# Antibody Fv variants against a bacterial response regulator

The target is a bacterial response regulator: MKKILIIEDEETISSMYKAGLEDEGHQIIVAKDGEEGFIKAKEGKPDLILLDIILPKIDGFGVLKKLKEDATTKGIMVVMLTNLGQEDDKGKAKKIGAIDYWVKADYTPSEVSKKIGKLLS

The starting Fv, numbered sequentially along each chain, is: VH: EVQLVESGAEVKKPGSSVKVSCKASGYTFNYYAIHWVRQAPGQGLEWMGGILPFVDKTYYAQKFQGRVTITADESTSTAYMELSSLRSEDTAVYYCARATDGDNSVMAVWGQGTTVTVSS VL: QSALTQPASVSGSLGQSVTISCTGTSSDGGRLYDVSWYQQHPGKAPNLMIYETTRASGVSNRFSGSKSGNTASLTISGLQAEDEADYYCSSFIRRELIVFGGGTKLTVL

Backbone model:
Amino acid sequence: MKKILIIEDEETISSMYKAGLEDEGHQIIVAKDGEEGFIKAKEGKPDLILLDIILPKIDGFGVLKKLKEDATTKGIMVVMLTNLGQEDDKGKAKKIGAIDYWVKADYTPSEVSKKIGKLLS
Amino acid sequence: EVQLVESGAEVKKPGSSVKVSCKASGYTFNYYAIHWVRQAPGQGLEWMGGILPFVDKTYYAQKFQGRVTITADESTSTAYMELSSLRSEDTAVYYCARATDGDNSVMAVWGQGTTVTVSS
Amino acid sequence: QSALTQPASVSGSLGQSVTISCTGTSSDGGRLYDVSWYQQHPGKAPNLMIYETTRASGVSNRFSGSKSGNTASLTISGLQAEDEADYYCSSFIRRELIVFGGGTKLTVL
Repeated sequence: MKKILIIEDEETISSMYKAGLEDEGHQIIVAKDGEEGFIKAKEGKPDLILLDIILPKIDGFGVLKKLKEDATTKGIMVVMLTNLGQEDDKGKAKKIGAIDYWVKADYTPSEVSKKIGKLLS
Repeated sequence: EVQLVESGAEVKKPGSSVKVSCKASGYTFNYYAIHWVRQAPGQGLEWMGGILPFVDKTYYAQKFQGRVTITADESTSTAYMELSSLRSEDTAVYYCARATDGDNSVMAVWGQGTTVTVSS
Repeated sequence: QSALTQPASVSGSLGQSVTISCTGTSSDGGRLYDVSWYQQHPGKAPNLMIYETTRASGVSNRFSGSKSGNTASLTISGLQAEDEADYYCSSFIRRELIVFGGGTKLTVL
């Protein structure tokens, strides 16, 4: 069992990923904007963060930057999970410290759950 | 005091480009998003795009995608907006604005505006 | 067409209260994110008044913001002559990113 934070403002999307990951035996925390996401990362100390880029308040690049600048959160694995497929966005995210960048259209929720299982093993 | 000071008014011909500058002072430039908003005569406010200087990430309104380029220069604390292929309907006042802390969509500080006139 | 709809004009008498509405479309699943409000006097830059329910620094407590369902509201109590201006709402709209409403002209009678 691992603790996973999903930072995603669209409830239908976050519920879909949450359900698949809970079926794998993980504890799931959801944040609905970038500000809430950073707060929950500090307080919840998750093992992995799934982070969308397009978010209200603070976007995913801003959240990623804050996570990697804070001593208590910089060690948390962050995967970008977003609809943005531009290559320079992938490079920017990895340079800041994301361990990977997944485009939602490229993977089913089941495939995402399997990829996360491999990262957490 | 936080201030944004824009470059002076411009008169341009159709088909040309304009580049407006926005010099920031009174805060740490990289820590806040900068937005560009225009207003045609007698019309409302229209968001064009913005930049996160700390990561050099730009976002553009779909209407302007391909015609607008937003950049930032940390060493001079200056943001720029360049609009290409100008048309008469691009005649407007162009504002830069700085986001508030904690919400990039909220524009707390505004420049004085730059009038760009496009005429033949 | 803006994804945020405002009335074109509203009016009120000195000392009265007026409310300006800002209604989002259902394109983001019917959800209106938090709204910011800007005041603009003729020939001047916009000025942030309210974001969510928080007043910007220096803004009179006669200005208040609220949201119910898909509609945000700016309420101005104790109307004064200087309140006569254009007012814009703005919000994050996922597919458009940042959007302004069309604006509302407030006339103080």

All structures and binding effects described here are computer predictions, not measurements.

## Round 1: glutamate in place of VH Tyr59, asparagine in place of VH Gly102

The predicted affinity conferred by these edits falls far below that of the incumbent, the starting design. In the incumbent, VH Tyr59 rests against target Ile54 and Asp59 and hydrogen-bonds to the aspartate, while VH Gly102 grazes target Lys57 and Ile58. The variant has no reliable pose. Glutamate may repel target Asp59, and asparagine may crowd the loop, but the two effects cannot be separated.

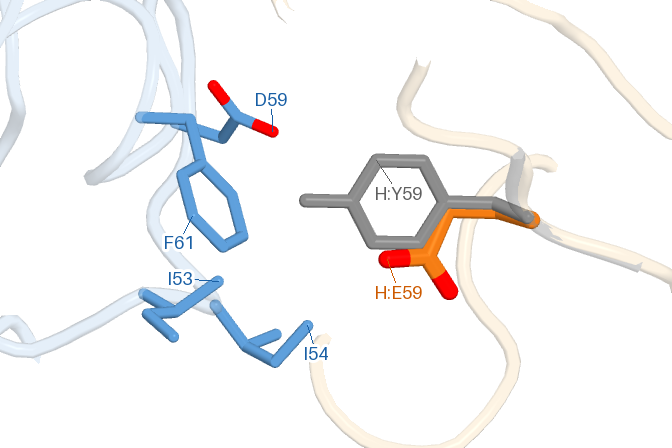
Glutamate (orange) in place of VH Tyr59 (gray), overlaid on the incumbent's pose, with target Ile54, Asp59 and Phe61 in blue. These views use one predicted model apiece and draw its polar contacts as dashes; a bond that most other predictions lack is treated as absent in the text.

## Round 2: isoleucine in place of VH Leu52, methionine in place of VL Phe92

Incorporating this pair is predicted to reduce affinity sharply. VH Leu52 only brushes target Asp59, whereas VL Phe92 lies against target Ile54, Leu55 and Pro56. The variant cannot be placed with confidence. A flexible methionine may cover that nonpolar stretch less well than a flat ring, though the isoleucine could also contribute.

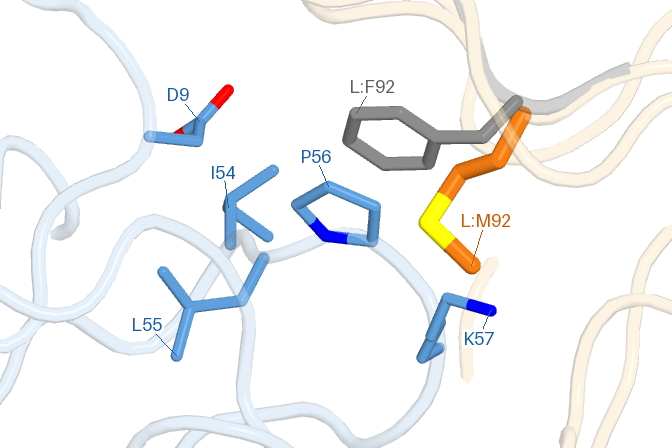
Methionine in place of VL Phe92, overlaid on the incumbent's pose beside target Ile54, Leu55 and Pro56.

## Round 3: histidine in place of VH Lys57

The binder bearing this histidine is expected to stick to the target about as well as the incumbent, so lysine stays. Both side chains contact target Phe61, and a hydrogen bond replaces the salt bridge to target Asp89. Nearby, VH Tyr59 gains contact with target Ile53 while VH Phe54 loses target Phe61. These exchanges appear to balance.

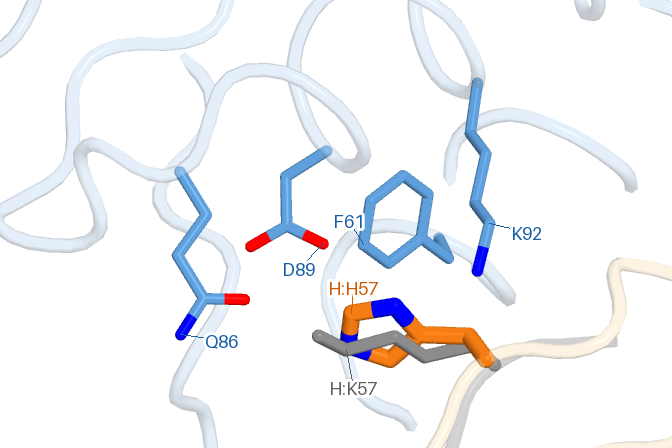
Histidine in place of VH Lys57, with target Phe61 and Asp89.

## Round 4: aspartate in place of VL Tyr33

The modelled affinity with aspartate trails the incumbent's by a wide margin. This CDR-L1 tyrosine hydrogen-bonds to target Asp9 and leans on both it and target Pro56. No dependable pose emerges for the variant. Aspartate probably gives up the ring's packing while bringing a negative charge toward an acidic loop.

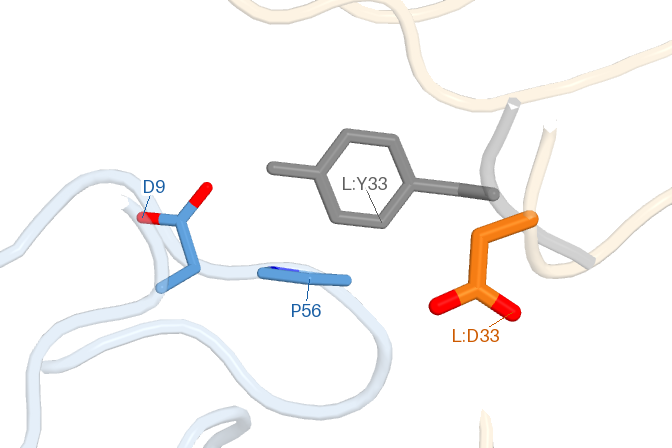
Aspartate in place of VL Tyr33, overlaid on the incumbent's pose beside target Asp9 and Pro56.

## Round 5: glutamate in place of VH Asn104

Introducing glutamate is predicted to cut affinity severely. VH Asn104, in CDR-H3, forms a backbone-to-backbone hydrogen bond with target Lys57. Glutamate could in principle keep that bond, so this contact does not explain the loss, and the variant's placement is uncertain. Repulsion from nearby target Asp59 is one possibility.

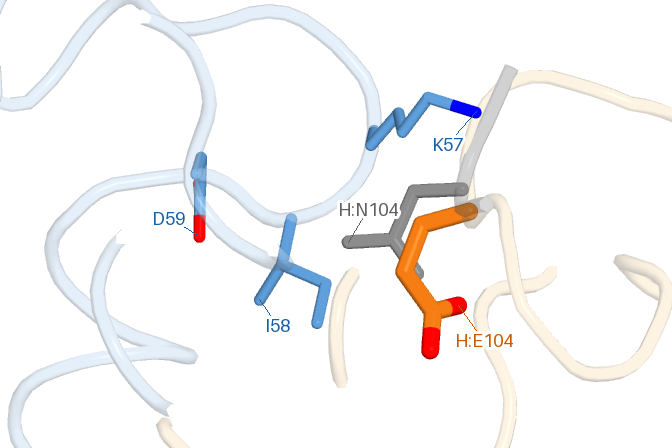
Glutamate in place of VH Asn104, overlaid on the incumbent's pose beside target Lys57, Ile58 and Asp59.

## Round 6: lysine in place of VL Arg94

The binder bearing lysine is predicted to hold the target better than the incumbent, and the edit is carried forward. The CDR-L3 arginine forms salt bridges with target Asp9, Glu10 and Asp52. Lysine bridges target Glu8, Asp9 and Asp52 and adds packing against Asp9. It preserves the packing against target Glu10 and Ile54 and the hydrogen bond to the latter's backbone. Its compact charged tip may fit this acidic cluster better than arginine's broad guanidinium group.

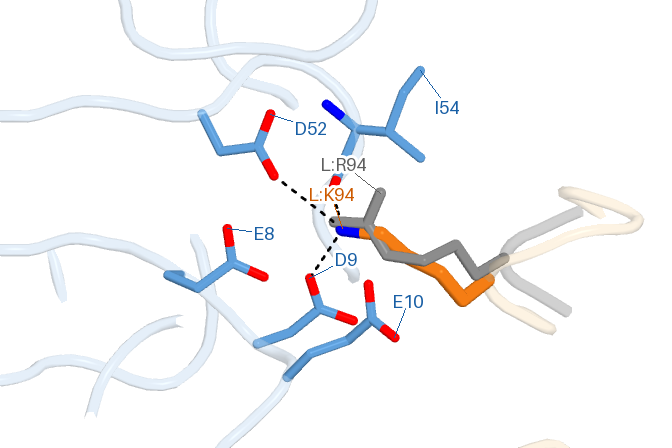
Lysine in place of VL Arg94, with target Glu8, Asp9, Glu10, Asp52 and Ile54.

## Round 7: serine in place of VL Arg95

The computed affinity with serine roughly equals that of the incumbent, which keeps its arginine. VL Arg95 forms a salt bridge with target Glu10, whereas serine makes no lasting contact. The bridge from VH Asp103 to target Lys57 also disappears. Both pairs may add little, as is common when water competes for the charges.

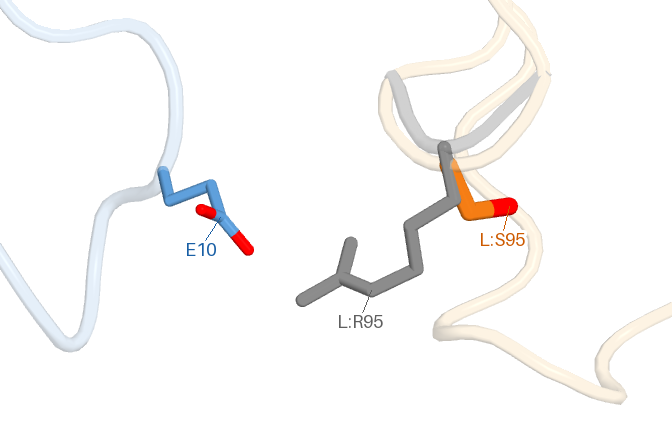
Serine in place of VL Arg95, with target Glu10.

## Round 8: leucine in place of VL Phe92

Incorporating leucine is expected to lower affinity greatly. Phenylalanine covers target Ile54, Leu55 and Pro56, and without it the Fv finds no convincing pose. Because this edit stands alone, it suggests that hydrophobicity is not enough here and that the ring's size or flatness matters.

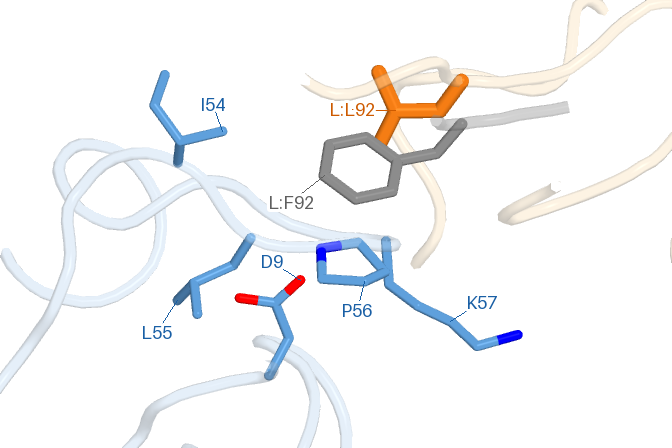
Leucine in place of VL Phe92, with target Ile54, Leu55 and Pro56.

## Round 9: leucine in place of VH Gly102, tyrosine in place of VL Lys94

The binder carrying both edits is predicted to stick far worse than the incumbent. VH Gly102 skims target Glu35, Lys57 and Ile58, while VL Lys94 pairs with the acidic cluster. The new contacts cannot be assigned. Tyrosine removes the positive charge and leucine adds bulk close to the target, so either or both could be responsible.

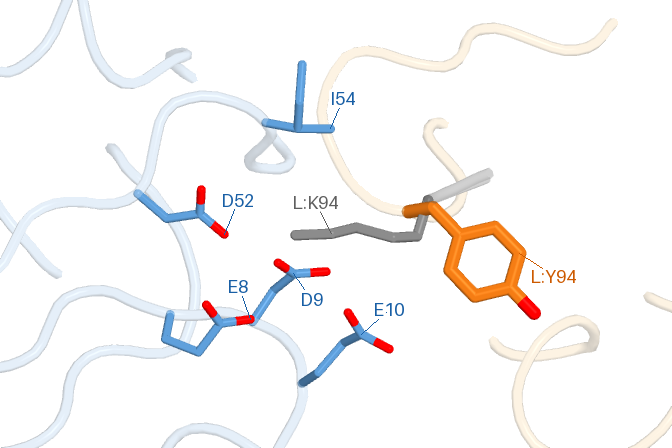
Tyrosine in place of VL Lys94, overlaid on the incumbent's pose beside target Glu8, Asp9 and Asp52.

## Round 10: proline in place of VH Asn104, glutamate in place of VL Phe92

The affinity predicted for this pair lags far behind the incumbent's, and no trustworthy pose results. Proline lacks an amide hydrogen and restricts the backbone, which could disrupt the bond from VH Asn104 to target Lys57. Glutamate puts a charge where VL Phe92 meets nonpolar target Ile54, Leu55 and Pro56. Each edit's share of the loss is unknown.

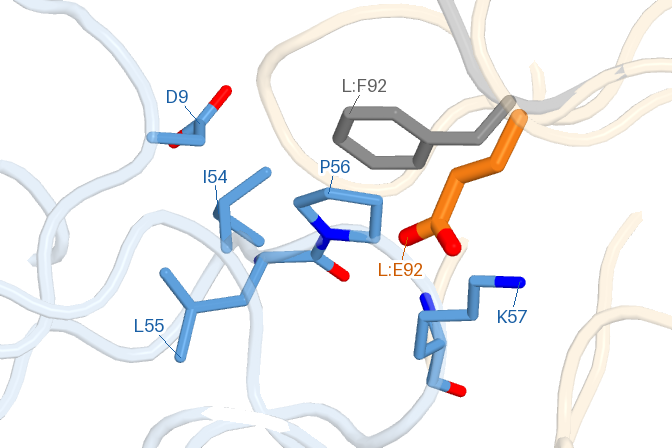
Glutamate in place of VL Phe92, overlaid on the incumbent's pose beside target Ile54, Leu55 and Pro56.

## Round 11: arginine in place of VH Phe54, leucine in place of VH Tyr59

Making both edits is predicted to weaken binding drastically. VH Phe54 sits against a target helix at Phe61, Gly62 and Lys65, and VH Tyr59 hydrogen-bonds to target Asp59. The variant's binding mode is unresolved. Arginine may be repelled by target Lys65, and leucine's side chain cannot hydrogen-bond, but neither edit is tested alone.

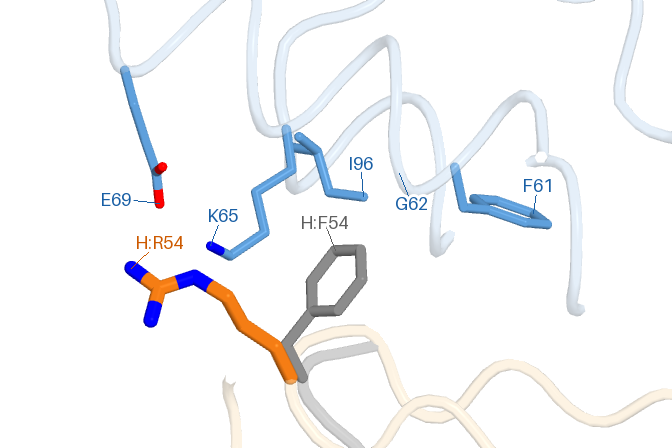
Arginine in place of VH Phe54, overlaid on the incumbent's pose beside target Phe61, Gly62 and Lys65.

## Round 12: leucine in place of VL Lys94

The binder bearing this leucine is expected to grip the target far less well than the incumbent. It has no well-defined pose, and leucine cannot reproduce lysine's salt bridges to target Glu8, Asp9 and Asp52. This single edit points to positive charge as a central requirement of the position.

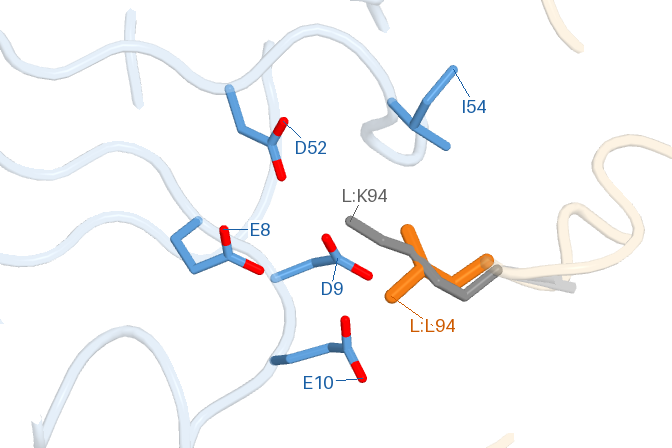
Leucine in place of VL Lys94, overlaid on the incumbent's pose beside target Glu8, Asp9 and Asp52.

## Round 13: tryptophan in place of VH Asn104, valine in place of VL Ile93

The predicted affinity conferred by these edits exceeds the incumbent's, and both are carried forward. Tryptophan retains the backbone bond to target Lys57, adds a hydrogen bond to the backbone of target Leu55 and settles against target Ile58. Neither residue at VL position 93 touches the target consistently. Elsewhere, VH Leu52 gains packing against target Asp59, while VH Phe54 loses target Phe61, Gly62 and Lys65. The tryptophan's added contacts offer a plausible explanation, but an indirect effect of the valine cannot be excluded.

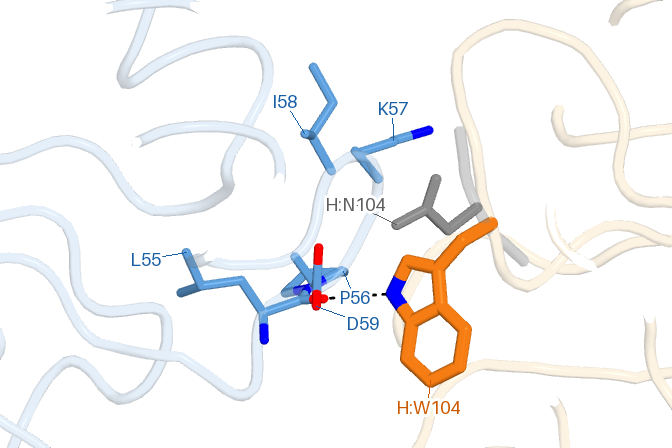
Tryptophan in place of VH Asn104, with target Leu55, Lys57 and Ile58.

## Round 14: aspartate in place of VH Tyr31

Incorporating aspartate is predicted to boost affinity greatly, and the variant becomes the incumbent. The CDR-H1 tyrosine has no stable target contact, and aspartate only just reaches target Lys65. Meanwhile, VH Phe54 regains target Phe61, Gly62 and Lys65, and VH Leu52 loses its packing against target Asp59. Attraction to the lysine may help seat the neighbouring CDR-H2 on the helix, although so faint a direct contact does not by itself explain the size of the gain.

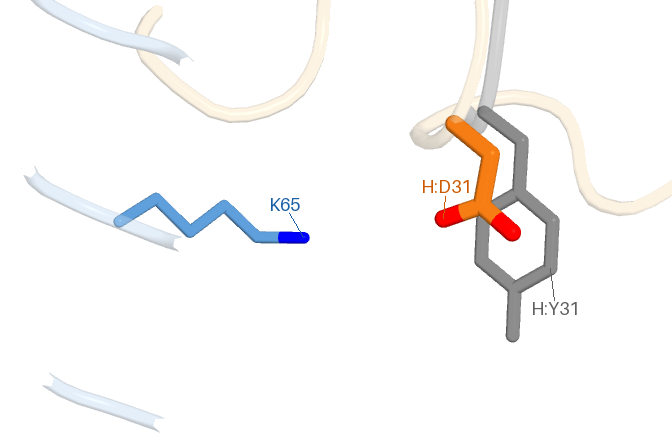
Aspartate in place of VH Tyr31, with target Lys65.

## The resulting design

The best design has lysine in place of VL Arg94, valine in place of VL Ile93, tryptophan in place of VH Asn104 and aspartate in place of VH Tyr31. Its interface is modelled with confidence, and it is predicted to bind far better than the start.

Its sequence is: VH: EVQLVESGAEVKKPGSSVKVSCKASGYTFNDYAIHWVRQAPGQGLEWMGGILPFVDKTYYAQKFQGRVTITADESTSTAYMELSSLRSEDTAVYYCARATDGDWSVMAVWGQGTTVTVSS VL: QSALTQPASVSGSLGQSVTISCTGTSSDGGRLYDVSWYQQHPGKAPNLMIYETTRASGVSNRFSGSKSGNTASLTISGLQAEDEADYYCSSFVKRELIVFGGGTKLTVL

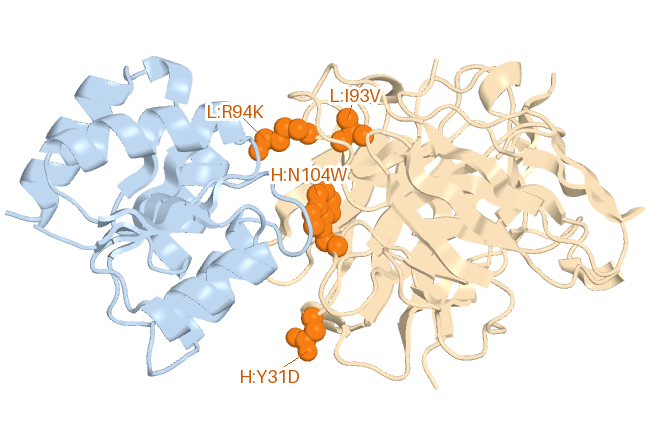
The whole final complex, with the target in pale blue, the binder in pale orange and side chains that differ from the start as orange spheres.

## What this target wants from a binder

On VL, the predictions favor a positive charge at position 94, lysine over arginine, facing target Glu8, Asp9 and Asp52. They also favor aromatic rings nearby: VL Phe92 over target Ile54 to Pro56, and VL Tyr33 bonded to target Asp9. VL Asp34 and Glu52 pair with target Lys57, though neither is varied.

On VH, the favored design sets tryptophan at position 104 along target Leu55 to Asp59, an edit tested only together with VL Val93. It places aspartate at VH position 31 near target Lys65, keeps nonpolar VH Phe54 and Val55 against target Phe61, and retains the hydrogen bond from VH Tyr59 to target Asp59. VH position 57 tolerates histidine, and VL position 95 tolerates serine.

The predictions argue against removing the charge at VL position 94, trading the ring of VL Phe92 for an aliphatic side chain, or putting an acid at VL position 33 or VH position 104. Replacements of VH Leu52, Phe54, Tyr59 and Gly102 also fare poorly, but are tested only in paired edits, so the case against each is less certain.